# Fitting a minibinder to a Chitinophagaceae response regulator

The surface this binder covers has two parts: a largely hydrophobic patch of helices and loops, and a stretch rich in aromatic rings and lysines. Both belong to a response regulator from Chitinophagaceae, possibly just one domain of it. All structures and binding effects here come from computer prediction, not laboratory measurement.

Target sequence: MITVIIVEDQPEHQYNFKTIINNSPLFDCIGIYGNGKDAIEGILQHKPDAVIMDIGLPDISGVECIRELKPLVENVKFMVCTVFEDDENIFEALKAGASSYILKRGKPYQLTDALLEMHNGEMPVSSCIATKLLNYLPQAEEKPLEEKKDYTITKQEATILELLSKGCSYQEIADKLMIKIATLKWHIYNIFFKMKVKNRTSAINKYFSNGK

Starting binder: QSSKKNIKKFLKSFLKQIRRLVEEGTASKEKLLKLLKAYAYLFFEFADEFDEEEEEESEEAVFDLQEAILKQ

Predicted starting complex, target first:
Amino acid sequence: MITVIIVEDQPEHQYNFKTIINNSPLFDCIGIYGNGKDAIEGILQHKPDAVIMDIGLPDISGVECIRELKPLVENVKFMVCTVFEDDENIFEALKAGASSYILKRGKPYQLTDALLEMHNGEMPVSSCIATKLLNYLPQAEEKPLEEKKDYTITKQEATILELLSKGCSYQEIADKLMIKIATLKWHIYNIFFKMKVKNRTSAINKYFSNGK
Amino acid sequence: QSSKKNIKKFLKSFLKQIRRLVEEGTASKEKLLKLLKAYAYLFFEFADEFDEEEEEESEEAVFDLQEAILKQ
């Protein structure tokens, strides 16, 4: 039996979650808490296999509960379940140590399937939630990857290629351009994809050989 | 640290889901490219959590998936 604690302030949602969990022979609901402070105390005491954590608690955020609890109960798996598709909460929940992020409006089998996947070491995230991650990232508001078939090397990309050819490290290039190293790596990926090469040496050779 | 393991597990599952959607053929090209872009950005943000072999595998997977999506 996989033990589950439910953290949810709304009685209707508490009842729904409890019913879904206890209708499965795999799971047993061992606690229900209506606020974050009670949940922290209960989870520390009982150390369930899994926790269904609502973000919107009356006292503190469910994400903050996970952040406080995760270092203390490393084996407990936290599933965030919410009515809102807030992209910021998804990323913060992952950083805090959540093992899953799903919507409350899903079908009952989505909840029990996700709990089982999580228990088995997977990290289920619905495709709807995954799509919303685009709105959180700095480039999420821009066009999709390669949707426009423009393979022309841009002025900035040419600058990066020149710095690479001079033997500059990725960190040195990122510093010179005043961008994060992750942003530089993204540009380099695009350069390699546009040029149909998979490494730095091939990119430099192809670009400068052709553009004498 | 447990948060580092959590990010790696998430990224592996995210990529697995993108592969599944590509194989099913039910999602639009635009949606698949958006998902792949999101994966790539997150991967590069947390690249320090991966060793060199893992980075190469992930970058190659993104490259191959992007080509597969565009050929549809």

The binder has three helices and 72 residues, and every residue named here with a higher number belongs to the target. Each candidate is made from, and compared with, the working design, meaning the best so far.

## The middle helix and its neighbours

Could you estimate whether Lys16Leu, Leu35Ile and Glu45Ala together strengthen, weaken or preserve binding?

Prediction: They weaken it. Originally Leu35 rests against target Ala130, while Lys16 and Glu45 form salt bridges with Glu122 and Lys180. The candidate has no reliable placement on the target. Removing the charge pairs or reshaping residue 35 could be responsible, and the swaps are dropped.

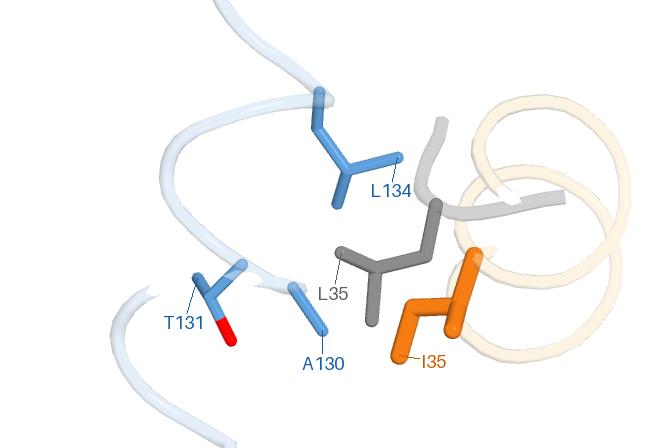
Leu35Ile near target Ala130, Thr131 and Leu134, with the old side chain gray, the new one orange and target residues blue. In every panel, a dashed line is a polar contact in that particular model; some don't hold up in repeat predictions, and the text doesn't count them.

Would you say Leu33Met, Leu35Lys and Glu60Gln weaken or strengthen the grip?

Prediction: They weaken it, again leaving the placement uncertain. Leu33 lies against Leu145 and Glu147, and Glu60 pairs with Lys198. Glutamine gives up that charge, while Lys35 puts a charge where leucine meets nonpolar Ala130. Either might hurt, and the starting design stays.

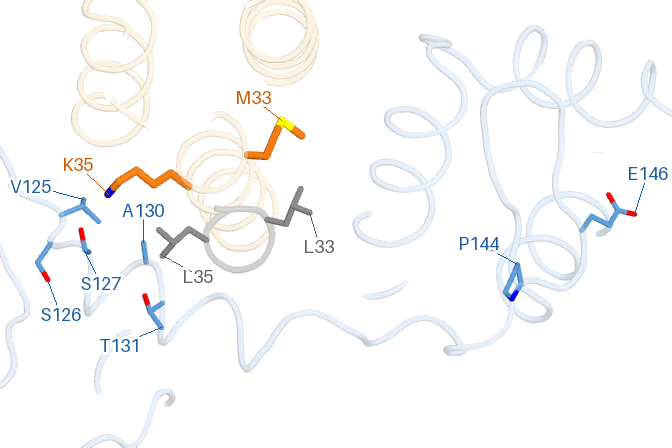
Leu35Lys and Leu33Met, with target Ala130, Thr131, Pro144 and Glu146.

## The third helix and nearby contacts

Tighter or looser binding after Leu21Met, Ala40Gly and Gln66Tyr?

Prediction: Much tighter. Met21 reaches Ser127, whereas leucine has no lasting contact. Gly40 only grazes Trp186 and Tyr189, giving up alanine's firmer contact with Trp186. Tyr66 trades glutamine's Leu145 contact and hydrogen bond to Tyr189 for a place against Lys196, while keeping Phe193.

Elsewhere, binder Phe10 gains Ile129 and Gln17 gains Val125, though some middle-helix contacts go. A ring plausibly suits Phe193 and the hydrocarbon stem of Lys196, but no swap can claim the gain alone. All three enter the working design.

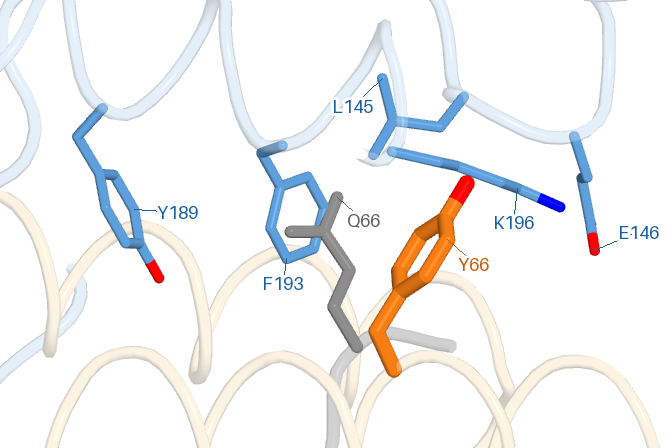
Gln66Tyr, with target Leu145, Tyr189, Phe193 and Lys196.

What is your estimate of binding with Ala38Lys, Phe46Glu and Glu67Asp?

Prediction: Far weaker, and the binder shifts. Ala38 sits against Leu134 and Leu137, but lysine merely brushes Lys143. Residue 46 leaves Phe91 for Ile181 and a salt bridge with Lys185. Asp67 pairs with Lys198, where glutamate has no steady partner. Binder Phe10 also loses Phe91 and Ile129. The new charge pairs apparently cannot repay the lost hydrophobic contacts, so the swaps are dropped.

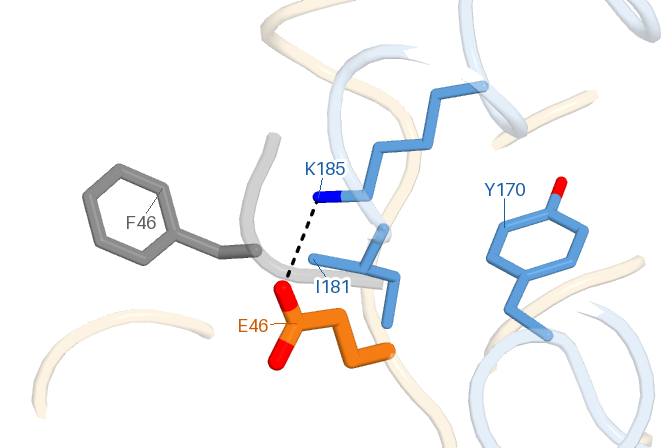
Phe46Glu in superimposed designs, with target Tyr170, Ile181 and Lys185.

Does Leu70Met loosen or tighten the binder's hold?

Prediction: Neither, the hold is essentially unchanged. Leucine skims Glu146 and methionine skims Lys196, suggesting a peripheral position. Leu70 stays.

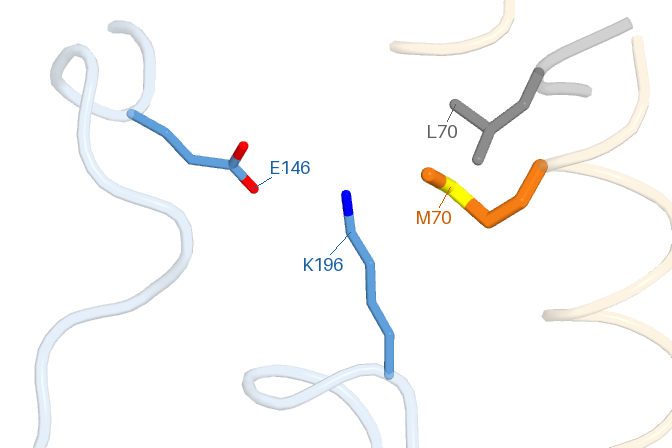
Leu70Met, with target Glu146 and Lys196.

## Side chains on the first two helices

Tighter or looser after Phe14Leu?

Prediction: Looser. Both side chains meet Ala130 and Leu133, but the smaller leucine may fill the space less well. Binder Asn6 also loses Leu94, moving its hydrogen bond to the Gly97 backbone. Phe14 stays.

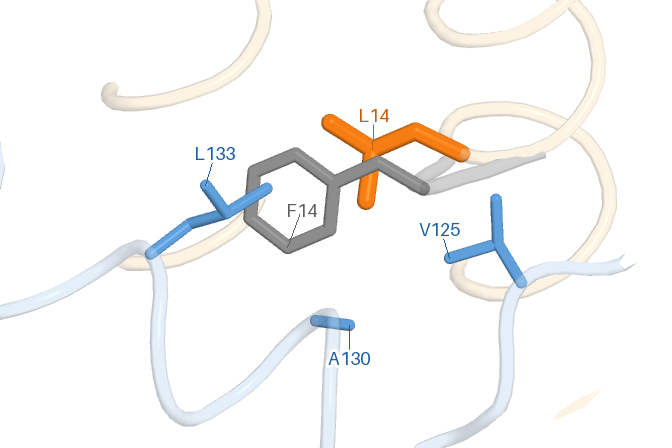
Phe14Leu, with target Val125, Ala130 and Leu133.

Would you expect Phe44Tyr to strengthen, weaken or preserve binding?

Prediction: It strengthens it. Phenylalanine lies against Lys185 and Tyr189, and tyrosine keeps both while adding Trp186. A slightly longer ring side chain with a polar tip may suit this mix of aromatic and charged neighbours. Tyr44 joins the working design.

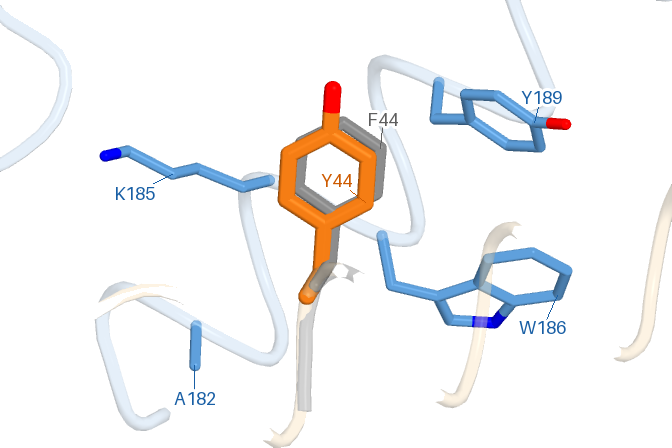
Phe44Tyr, with target Ala182, Lys185, Trp186 and Tyr189.

Can you say whether Lys34Val weakens or strengthens the grip?

Prediction: It weakens it greatly, and no dependable bound arrangement emerges. Lys34 only brushes Leu134 and Leu137, so its contacts do not explain the loss. Valine, which branches close to the backbone, may unsettle the helix. Lys34 stays.

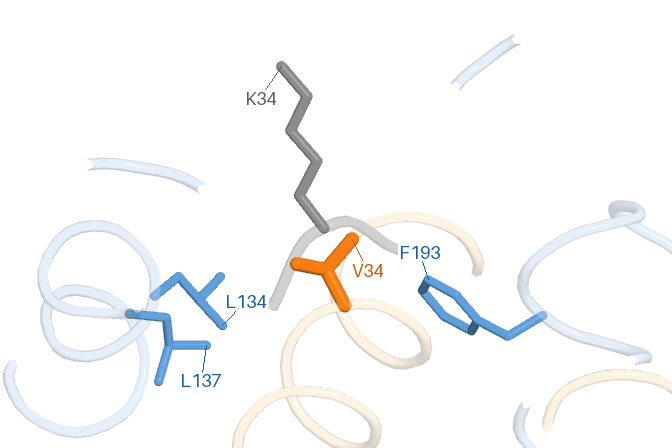
Lys34Val, with target Leu134, Leu137 and Phe193.

## The first helix and the hydrophobic patch

Tighter or looser with Phe10Ile, Phe14Asp and Gln17Leu?

Prediction: Much looser, with no trustworthy placement. Phe10 nests among Ile90, Phe91, Leu94, Met123, Val125, Ile129 and Leu133, a pocket isoleucine may underfill. Asp14 would bring a charge to nonpolar Ala130 and Leu133, and Leu17 removes a polar group beside Val125, Ser126 and Ser127. The effects cannot be separated, and none of the swaps is kept.

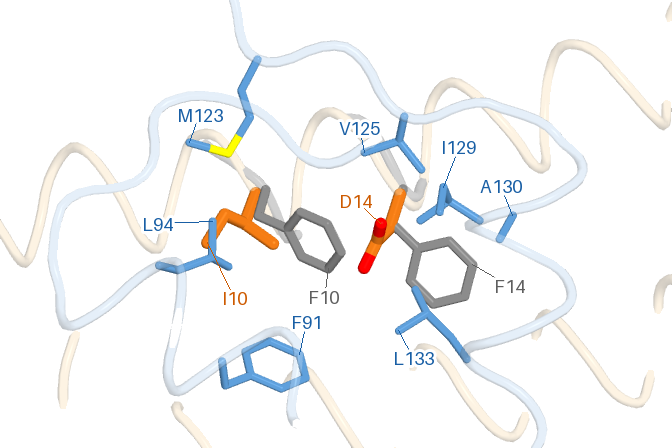
Phe10Ile and Phe14Asp in superimposed designs, with target Phe91, Leu94, Ala130 and Leu133.

How do you expect binding to respond to Ser3Ala, Gln17Glu and Tyr66His?

Prediction: It weakens. Ala3 touches Lys95 just as serine does. Glu17 loses Val125 but hydrogen-bonds to the Ser127 backbone. His66 keeps Phe193, trades Lys196 for Leu145, and hydrogen-bonds to Tyr189 and the Glu146 backbone. Meanwhile binder Leu36 loses Tyr189 and Phe193, and Ala38 loses Leu134. The added hydrogen bonds seem not to offset the lost packing, and the working design stands.

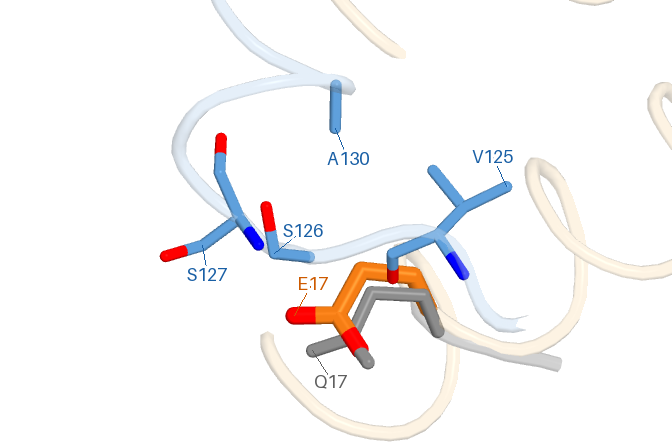
Gln17Glu, with target Val125, Ser126, Ser127 and Ala130.

Do Phe10Met, Gln17Met and Leu36Tyr loosen or tighten the hold?

Prediction: They loosen it sharply, leaving the binder's position unresolved. Methionine may replace the Phe10 ring poorly, and Met17 removes the amide beside the target's serines. Leu36 touches Phe193 while its backbone hydrogen-bonds to Tyr189, a close fit that tyrosine could crowd. The cause remains open, and all three are dropped.

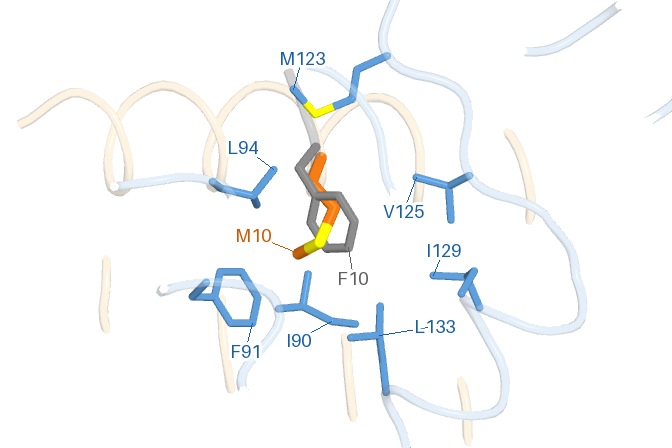
Phe10Met in superimposed designs, with target Ile90, Phe91, Leu94, Ile129 and Leu133.

Tighter or looser after Ser13Gly?

Prediction: Neither, really. Serine hydrogen-bonds to the Met123 backbone and touches Val125, whereas glycine makes only glancing contact with both. That hydrogen bond appears dispensable, but the working design keeps Ser13 for now.

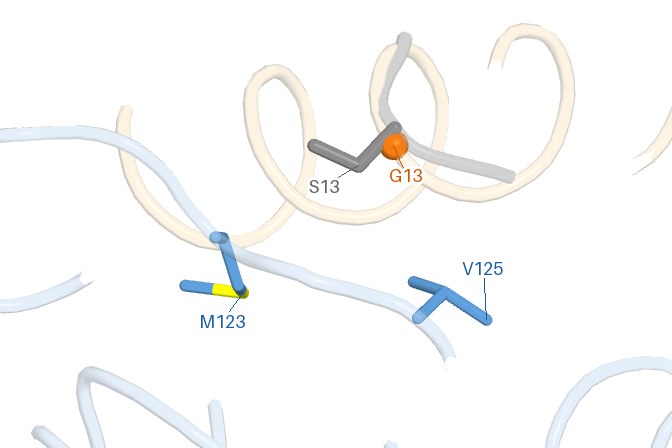
Ser13Gly, with target Met123 and Val125.

What would you estimate for binding when Ser13Gly comes with Glu49Tyr?

Prediction: It strengthens. Gly13 again just skims Met123 and Val125, and neither glutamate nor tyrosine at 49 holds a steady target contact. Since Ser13Gly alone changes little, the gain points to Tyr49, alone or in combination, though the contacts do not explain it. Both swaps enter the working design.

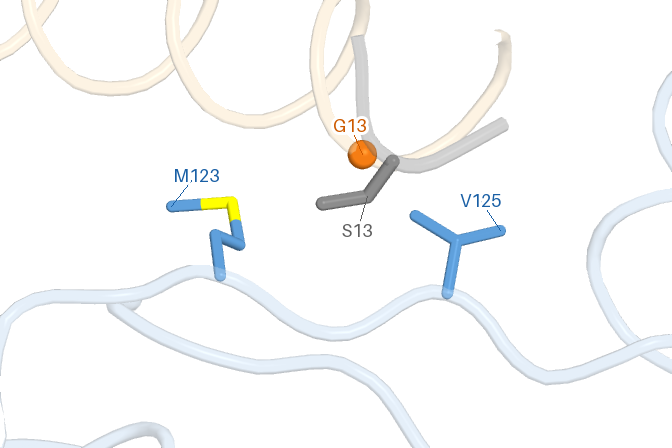
Ser13Gly in the paired candidate, with target Met123 and Val125.

## Around target Tyr189 and Phe193

Would you say Ile7Gln, Leu36Val and Tyr44Trp weaken or strengthen the grip?

Prediction: They weaken it greatly, with no credible placement. Ile7 lies against Phe91, Leu94 and Lys95, mostly greasy company for a glutamine. Valine shortens residue 36 beside Phe193, and tryptophan may be too bulky for tyrosine's place among Lys185, Trp186 and Tyr189. Any of these could contribute, and none is kept.

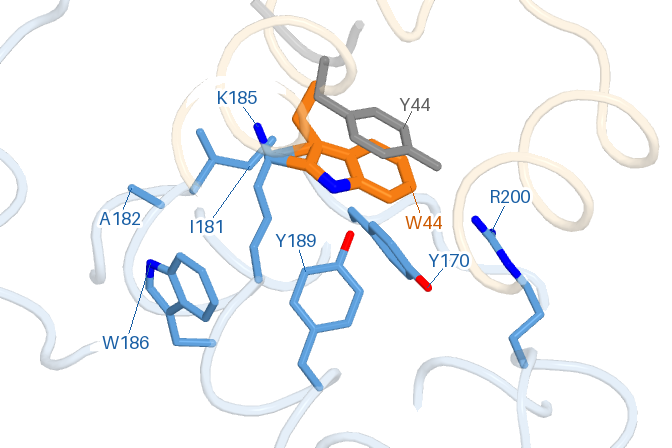
Tyr44Trp, with target Lys185, Trp186, Tyr189 and their neighbours.

Tighter or looser with Tyr66Ile and Glu67Gly?

Prediction: About the same. Isoleucine meets Phe193 and Lys196 as tyrosine does, and residue 67 has no lasting contact in either form. Hydrophobic bulk at 66 may therefore matter more than a ring. The working design is unchanged.

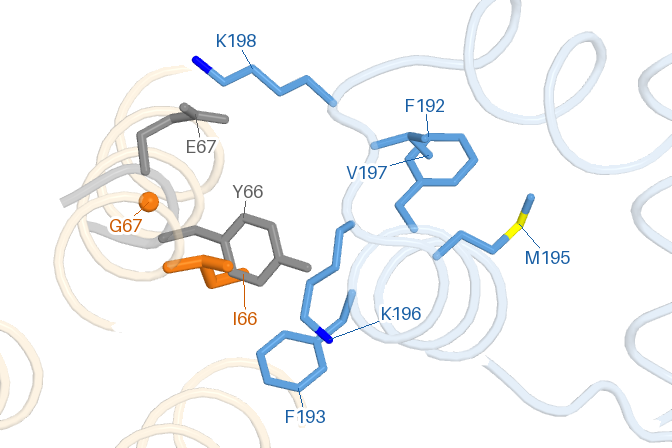
Tyr66Ile and Glu67Gly, with target Phe193, Lys196 and Lys198.

## What this target asks of a binder

The best design carries Ser13Gly, Leu21Met, Ala40Gly, Phe44Tyr, Glu49Tyr and Gln66Tyr. It is predicted to bind far better than the start, with a confidently modelled interface.

Final binder: QSSKKNIKKFLKGFLKQIRRMVEEGTASKEKLLKLLKAYGYLFYEFADYFDEEEEEESEEAVFDLYEAILKQ

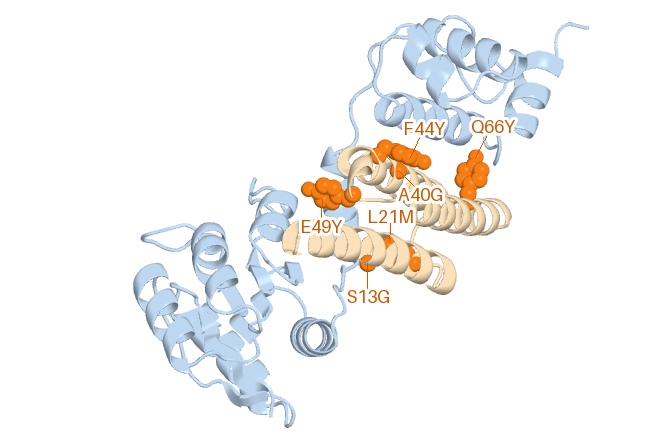
The final complex, with the target pale blue, the binder pale orange and side chains that differ from the start as orange spheres.

On the hydrophobic patch, the predictions favor large nonpolar side chains: binder Phe10 in the pocket around Phe91, Leu94 and Leu133, and Phe14 over Ala130. Ile7, Leu35, Ala38 and Phe46 extend that cover, with polar Gln17 beside the serines. Of these, only Phe14 is tested alone.

On the aromatic stretch, they favor Tyr44 against Trp186 and Tyr189, and a hydrophobic side chain at 66, tyrosine or isoleucine, against Phe193 and Lys196. Leu36 sits there too, though it is only swapped in groups. Tyr49 is favored alongside Gly13 for unexplained reasons, while positions 13, 67 and 70 appear tolerant.

The predictions argue against shrinking Phe14, placing valine at 34, or trading hydrophobic contacts for charges, even when new salt bridges or hydrogen bonds appear in return.